Shaping a nanobody against a Lactobacillus helicase C-terminal domain protein

A tyrosine on a helix, offering both an aromatic ring and a hydrogen-bonding partner, marks the binding site on this helicase C-terminal domain protein from Lactobacillus. Around it lie a second tyrosine, nonpolar side chains and several charged ones.

Target sequence: MIKQIKQILDMKKPLLIFVPRIKELPAYEEYISSIFKASKIVSVYAGDKDRQAKVASFRKREIDILLTTTILERGVTFKHVQVIVIAADDPIYNTPSLVQIAGRVGRSADDRDGLVLFCYHKYTKSIREAMRQIRMMNR

Starting nanobody: QVQLQESGGGLVQAGGSLRLSCAASGNPDDTLLIGWYRQAPGKEREFVAAILLSYLTNYADSVKGRFTISRDNAKNTVYLQMNSLKPEDTAVYYCASKGRKYWGQGTQVTVSS

Every structure and every effect on binding described here comes from computation, not from experiment. Residues are numbered sequentially along each chain, not by an antibody scheme.

That first tyrosine is the target's Y31. At the start it meets the binder's L33 from CDR1 and L52, L56, T57 and N58 from CDR2, while CDR3 reaches target E30. Each step makes one or more swaps in the binder and is compared with the incumbent, the best design so far.

1. What does T57M do in CDR2? It is predicted to impair binding. The binder's T57 hydrogen-bonds to target Y31 through its backbone, and with methionine there the model cannot place the nanobody reliably. Methionine has the same backbone atoms, so the contact alone does not explain the loss. The starting design remains the incumbent.

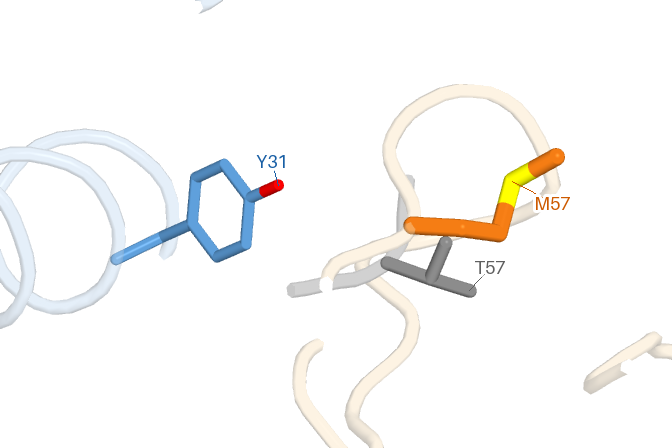
T57M is shown beside target Y31, with the old side chain in gray, the new one in orange and the target in blue. The close-ups each come from a single predicted structure, whose polar contacts are dashed; the text follows the consensus of the predictions, so the two can differ.

2. How does T57V fare at the same position? Predicted binding is about unchanged, and T57 stays. Valine preserves the backbone hydrogen bond to target Y31, so threonine's hydroxyl seems dispensable. Valine and threonine both branch close to the backbone and methionine does not, which suggests that a compact, branched residue helps hold this stretch in shape.

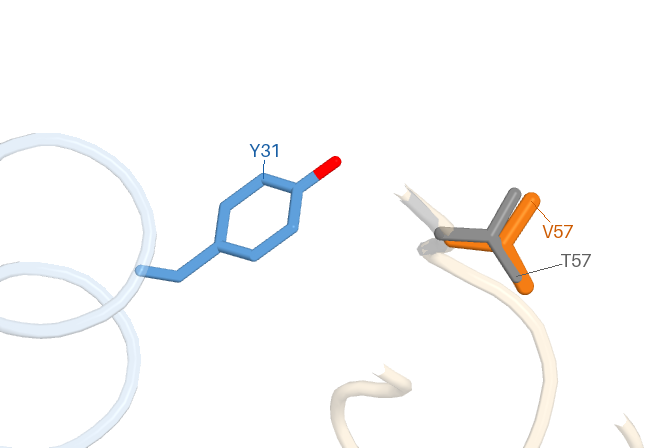
The T57V swap appears with target Y31.

3. What follows from L56T, next door in CDR2? The result is a predicted loss, so L56 is retained. This leucine rests against target M1, Y28 and Y31, whereas the threonine variant has no dependable modelled position. A shorter, more polar side chain probably covers that largely nonpolar patch less well.

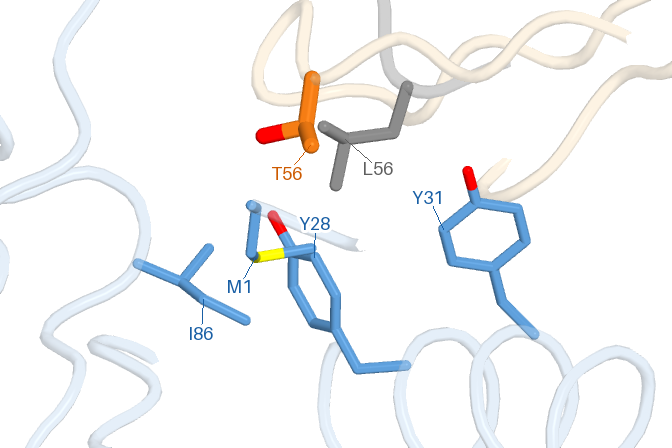
L56T is drawn among target M1, Y28, Y31 and I86.

4. What happens with the CDR2 pair L52H/Y55W? The variant is a poorer predicted binder and is dropped. In the incumbent, L52 lies against target A27, Y28 and Y31, while Y55 hydrogen-bonds to target Y28 and leans on H121. The new complex is too uncertain for its contacts to be read. A polar histidine may suit the nonpolar patch badly, or tryptophan may be too bulky, but the two effects cannot be separated.

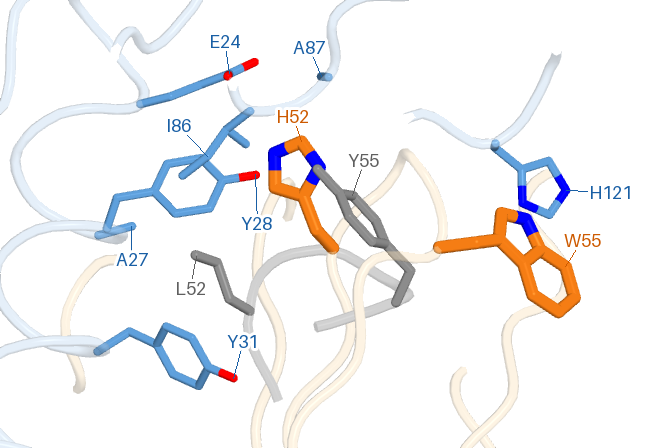
L52H/Y55W is shown with target E24, A27, Y28, Y31, I86, A87 and H121.

5. How does L32A/K98R, spanning CDR1 and CDR3, compare? It comes out roughly level in the model and is not adopted. The binder's L32 sits against target E24 and A27, whereas alanine only grazes A27. At position 98, arginine skims target E30 just as lysine does. Unless the swaps offset each other, the leucine's contacts appear to contribute little at this stage.

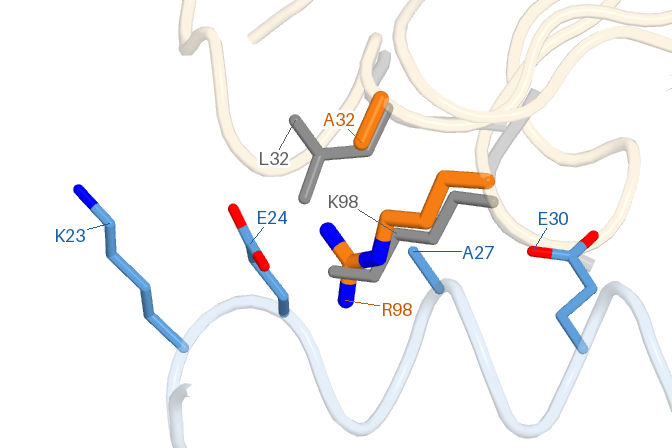
L32A/K98R appears alongside target K23, E24, A27 and E30.

6. What about K98A alone in CDR3? This swap is predicted to improve binding, and the variant becomes the incumbent. Alanine, like lysine, makes only glancing contact with target E30. Elsewhere, the binder's Y55 loses its hydrogen bond to target Y28, and L56 draws away from the same tyrosine. These contacts do not explain the gain. One possibility is that a small residue lets the loop settle more easily than either lysine or arginine does.

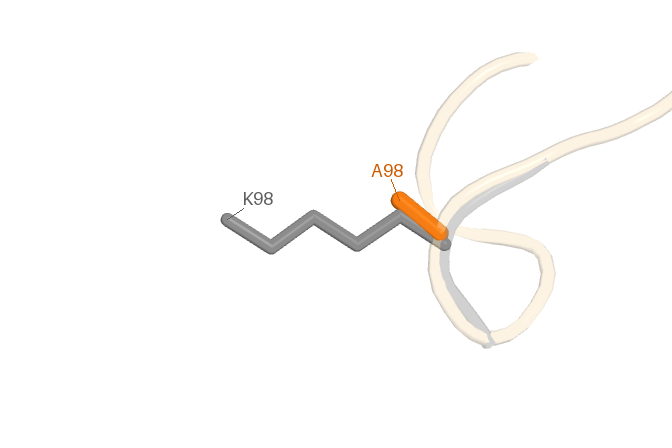
K98A is shown with the old binder laid onto the new pose and no target residue near enough to draw.

7. What comes of L33Y/L53F, in CDR1 and CDR2? The pair brings a predicted gain and is carried forward. The binder's Y33 keeps the leucine's contacts with target E30 and Y31 and adds A27. Its F53 settles against target E24 and Y28, where the incumbent's L53 only brushes Y28, I86 and A87. Binder N58 also gains hydrogen bonds to the backbone and side chain of target S34, and A98 closes on target E30, although L56 leaves target M1. The larger rings plausibly cover the helical surface more fully, but neither swap can be credited alone.

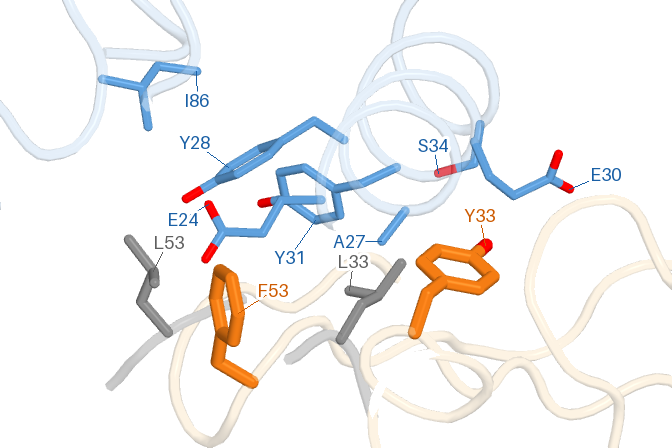
L33Y/L53F is drawn with target E24, A27, Y28, E30, Y31, S34 and I86.

8. Where does L52R/L56V, both in CDR2, leave the design? It is far less likely to bind, by the model, and both leucines stay. The incumbent's L52 contacts target A27, Y28 and Y31, and its L56 contacts Y31. No trustworthy arrangement emerges for the variant. Burying arginine's charge against that surface is a likely cost, though the shorter reach of valine may contribute too.

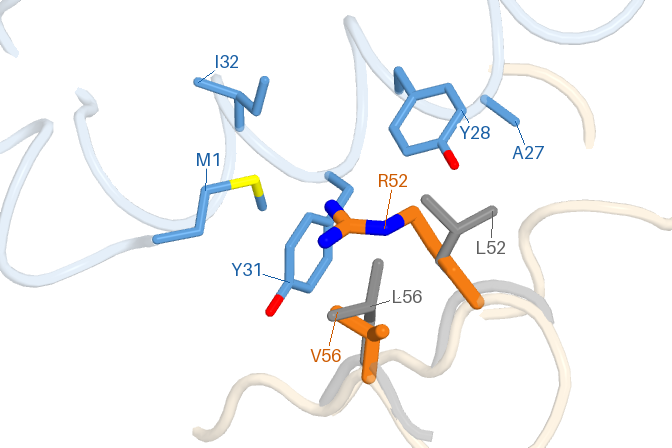
The L52R/L56V variant is laid onto the earlier design's pose, beside target M1, A27, Y28, Y31 and I32.

9. What is the effect of S54N in CDR2? It is computed to be about neutral, so S54 remains. Neither serine nor asparagine makes a lasting contact with the target. Exchanging small polar residues presumably matters little at a position that stays clear of the interface, even when its neighbors take part.

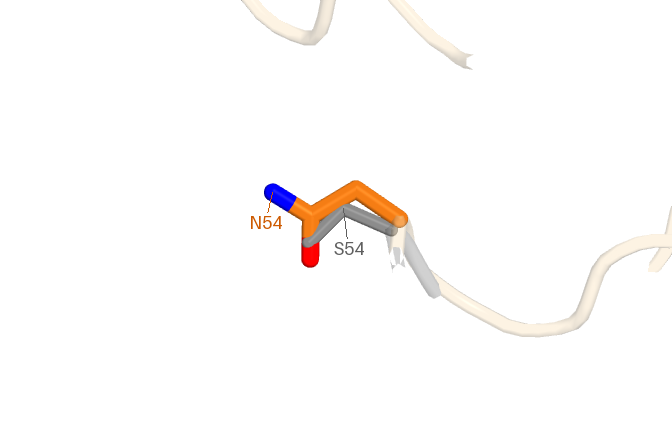
S54N is shown with no target residue close enough to be drawn.

10. How does the model respond to L32E in CDR1? It predicts a large loss, and L32 is kept. The leucine lies against target E24 and A27, while glutamate puts a negative charge close to the negative E24. The binder's A98 also loses its contact with target E30. Since alanine is tolerated here in step 5, alongside K98R, charge repulsion is a likelier cause than the missing leucine.

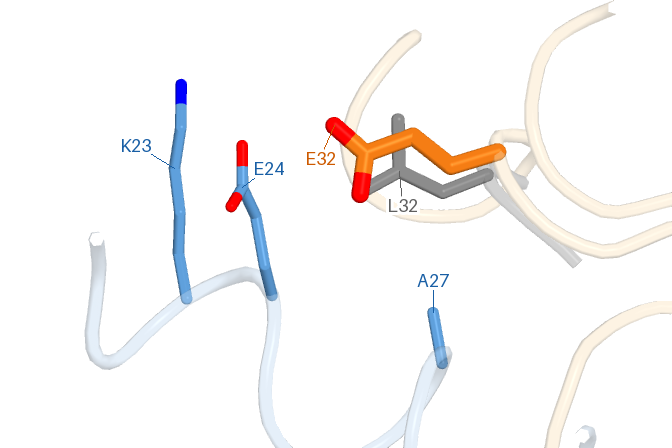
L32E appears with target K23, E24 and A27.

11. What does Y55G do in CDR2? It gives a better predicted binder, which takes over as the incumbent. Before the swap, the binder's Y55 rests on target H121 and hydrogen-bonds to it; glycine has no persistent contact. Meanwhile binder L32 picks up target K23, and A98 shifts from target E30 to P26. Removing the ring may let the nanobody sit better on the helical face, or glycine may ease the turn of the loop. Either way, a modelled hydrogen bond does not prove that a residue helps overall.

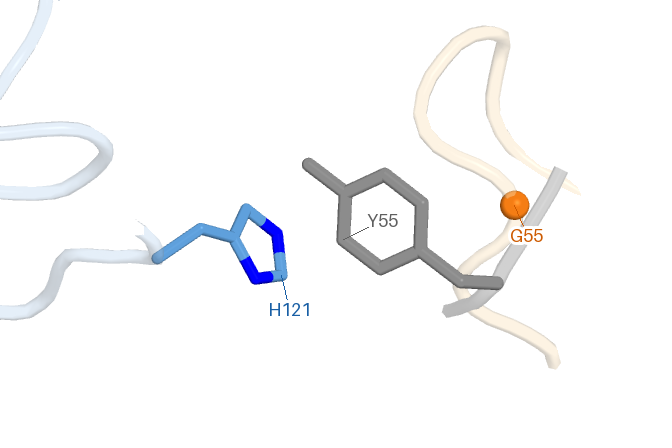
Y55G is drawn next to target H121.

12. How does D29Y in CDR1 turn out? The swap is computed to be unfavorable and is set aside. The incumbent's D29 both touches target K23 and forms a salt bridge with it. Tyrosine still touches the lysine but has no charge to pair with it. Binder L32 also loses K23, while A98 regains target E30. The charge pair seems to be worth more here than an aromatic surface.

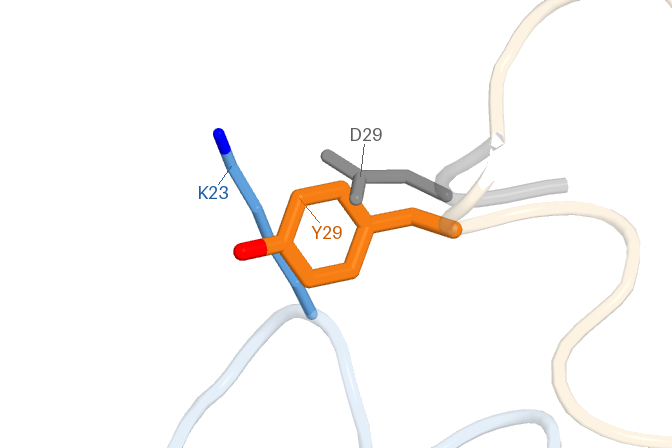
D29Y is shown beside target K23.

13. What results from G99K in CDR3? Predicted binding hardly moves, and G99 stays. Lysine preserves the backbone hydrogen bond to target E30, lies along target E29 and forms a salt bridge with it. The binder's A98 also regains E30. The added contacts bring no clear benefit, perhaps because restraining a flexible lysine and drawing it out of water costs about as much as the bridge returns.

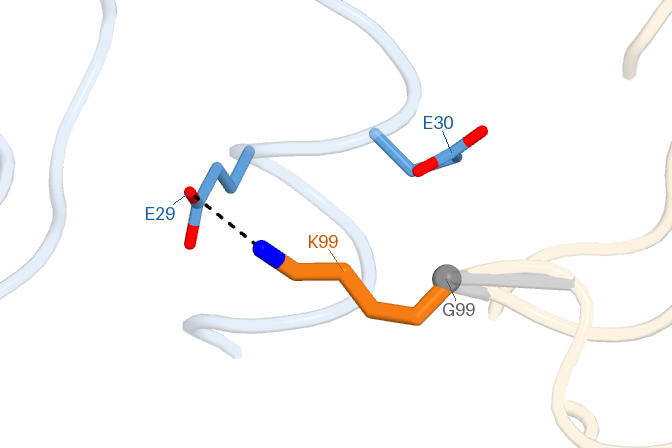
G99K appears with target E29 and E30.

14. How does D30E in CDR1 compare with the incumbent? The two designs are about equally likely to bind, by the model, so D30 is retained. Neither acidic side chain holds a steady contact with the target. The swap keeps the charge and adds a little length, which apparently reaches nothing useful.

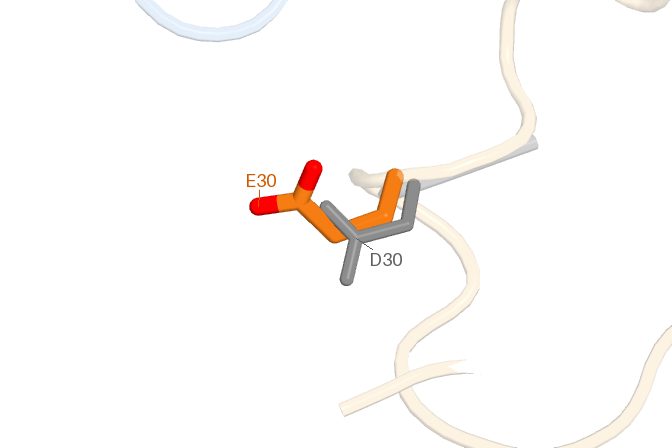
D30E is shown without target residues, as none is near enough to draw.

15. What happens with L52V in CDR2? There is no clear predicted change, and L52 remains. Valine keeps the contacts with target Y28 and Y31 but gives up A27, while the binder's L56 regains Y28. A smaller nonpolar residue thus seems sufficient. That fits the idea that polarity or charge at position 52 contributes to the losses in steps 4 and 8, although both involve another swap.

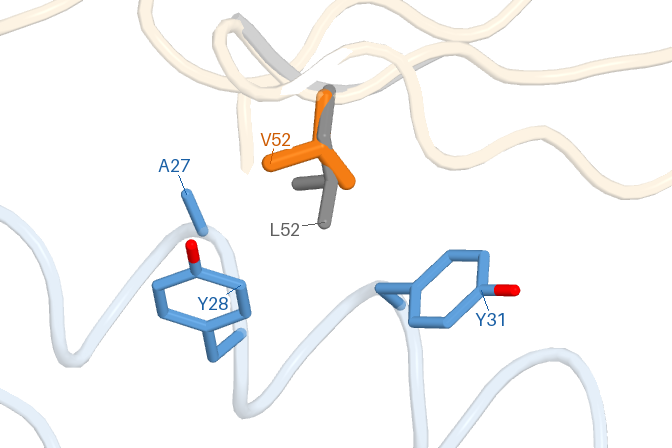
L52V is drawn with target A27, Y28 and Y31.

16. What follows from F53R in CDR2? It is predicted to impair binding, so F53 is kept. The phenylalanine lies against target E24 and Y28, whereas arginine finds no stable partner, and binder L32 loses target K23 as well. Arginine could in principle pair with E24, but no such bridge appears. The position seems to favor nonpolar surface against Y28 over a complementary charge.

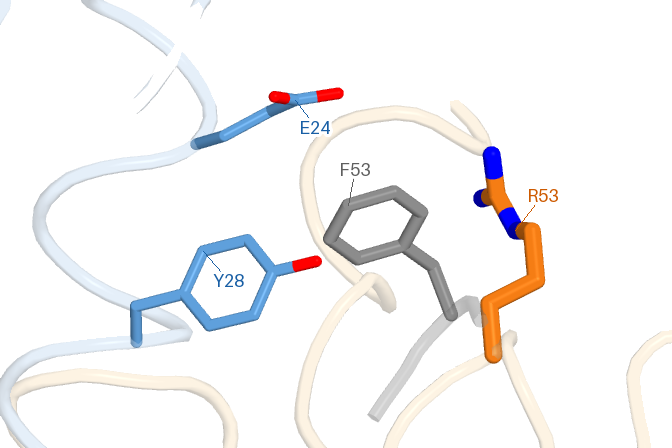
F53R is shown near target E24 and Y28.

17. How does N58F in CDR2 fare? It is computed to be strongly unfavorable, and the incumbent stands. The binder's N58 hydrogen-bonds to the backbone and side chain of target S34 and sits against I35. With phenylalanine, the model finds no convincing placement for the nanobody. The ring cannot replace the amide's hydrogen bonds and may also crowd the helix.

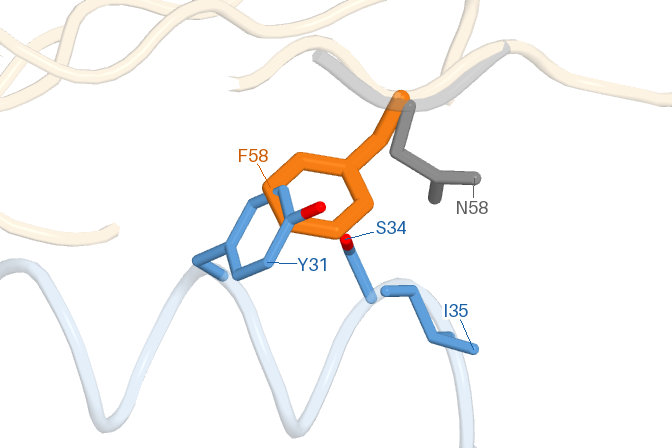
The N58F variant is laid onto the earlier design's pose, with target Y31, S34 and I35.

The best design overall is the incumbent from step 11, which carries L33Y/L53F/Y55G/K98A. It is a far better predicted binder than the starting nanobody, and its interface is modelled with confidence.

Final sequence: QVQLQESGGGLVQAGGSLRLSCAASGNPDDTLYIGWYRQAPGKEREFVAAILFSGLTNYADSVKGRFTISRDNAKNTVYLQMNSLKPEDTAVYYCASAGRKYWGQGTQVTVSS

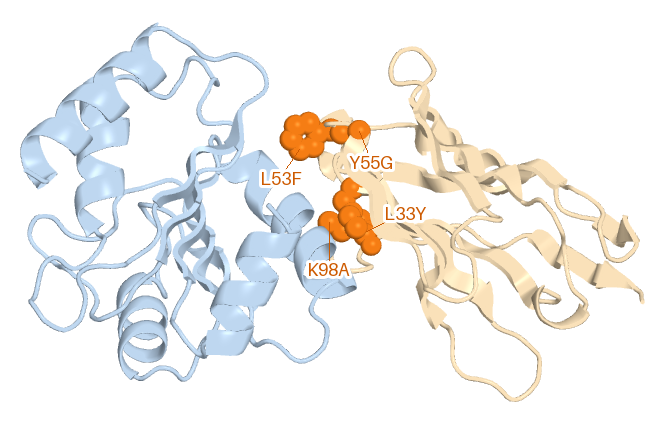
The whole final complex is shown with the target in pale blue, the binder in pale orange and the side chains that differ from the start as orange spheres.

The predictions favor a binder that covers the target's helical patch of A27, Y28 and Y31 with nonpolar and aromatic side chains. On the binder, that means rings at 33 and 53, which come in together, leucine or valine at 52, and leucine at 56. Flanking this core, binder L32 meets target K23 and E24, and framework F47 rests against target S34.

Around the edge, the model favors specific polar partners: aspartate at binder position 29 for target K23, and asparagine at 58 for target S34. Threonine or valine at 57 supports the backbone hydrogen bond to target Y31. Target E30 is held by the backbone of binder G99 and a salt bridge from R100, though no swap tests that bridge. Small residues are preferred at binder positions 55 and 98, while conservative swaps at 30 and 54 make little predicted difference.

The predictions argue against a negative charge at binder position 32 beside target E24, arginine at 53, threonine at 56, methionine at 57, and aromatic rings in place of the polar partners at 29 and 58. Polar or charged residues at 52 also look unfavorable, although that inference rests on paired swaps.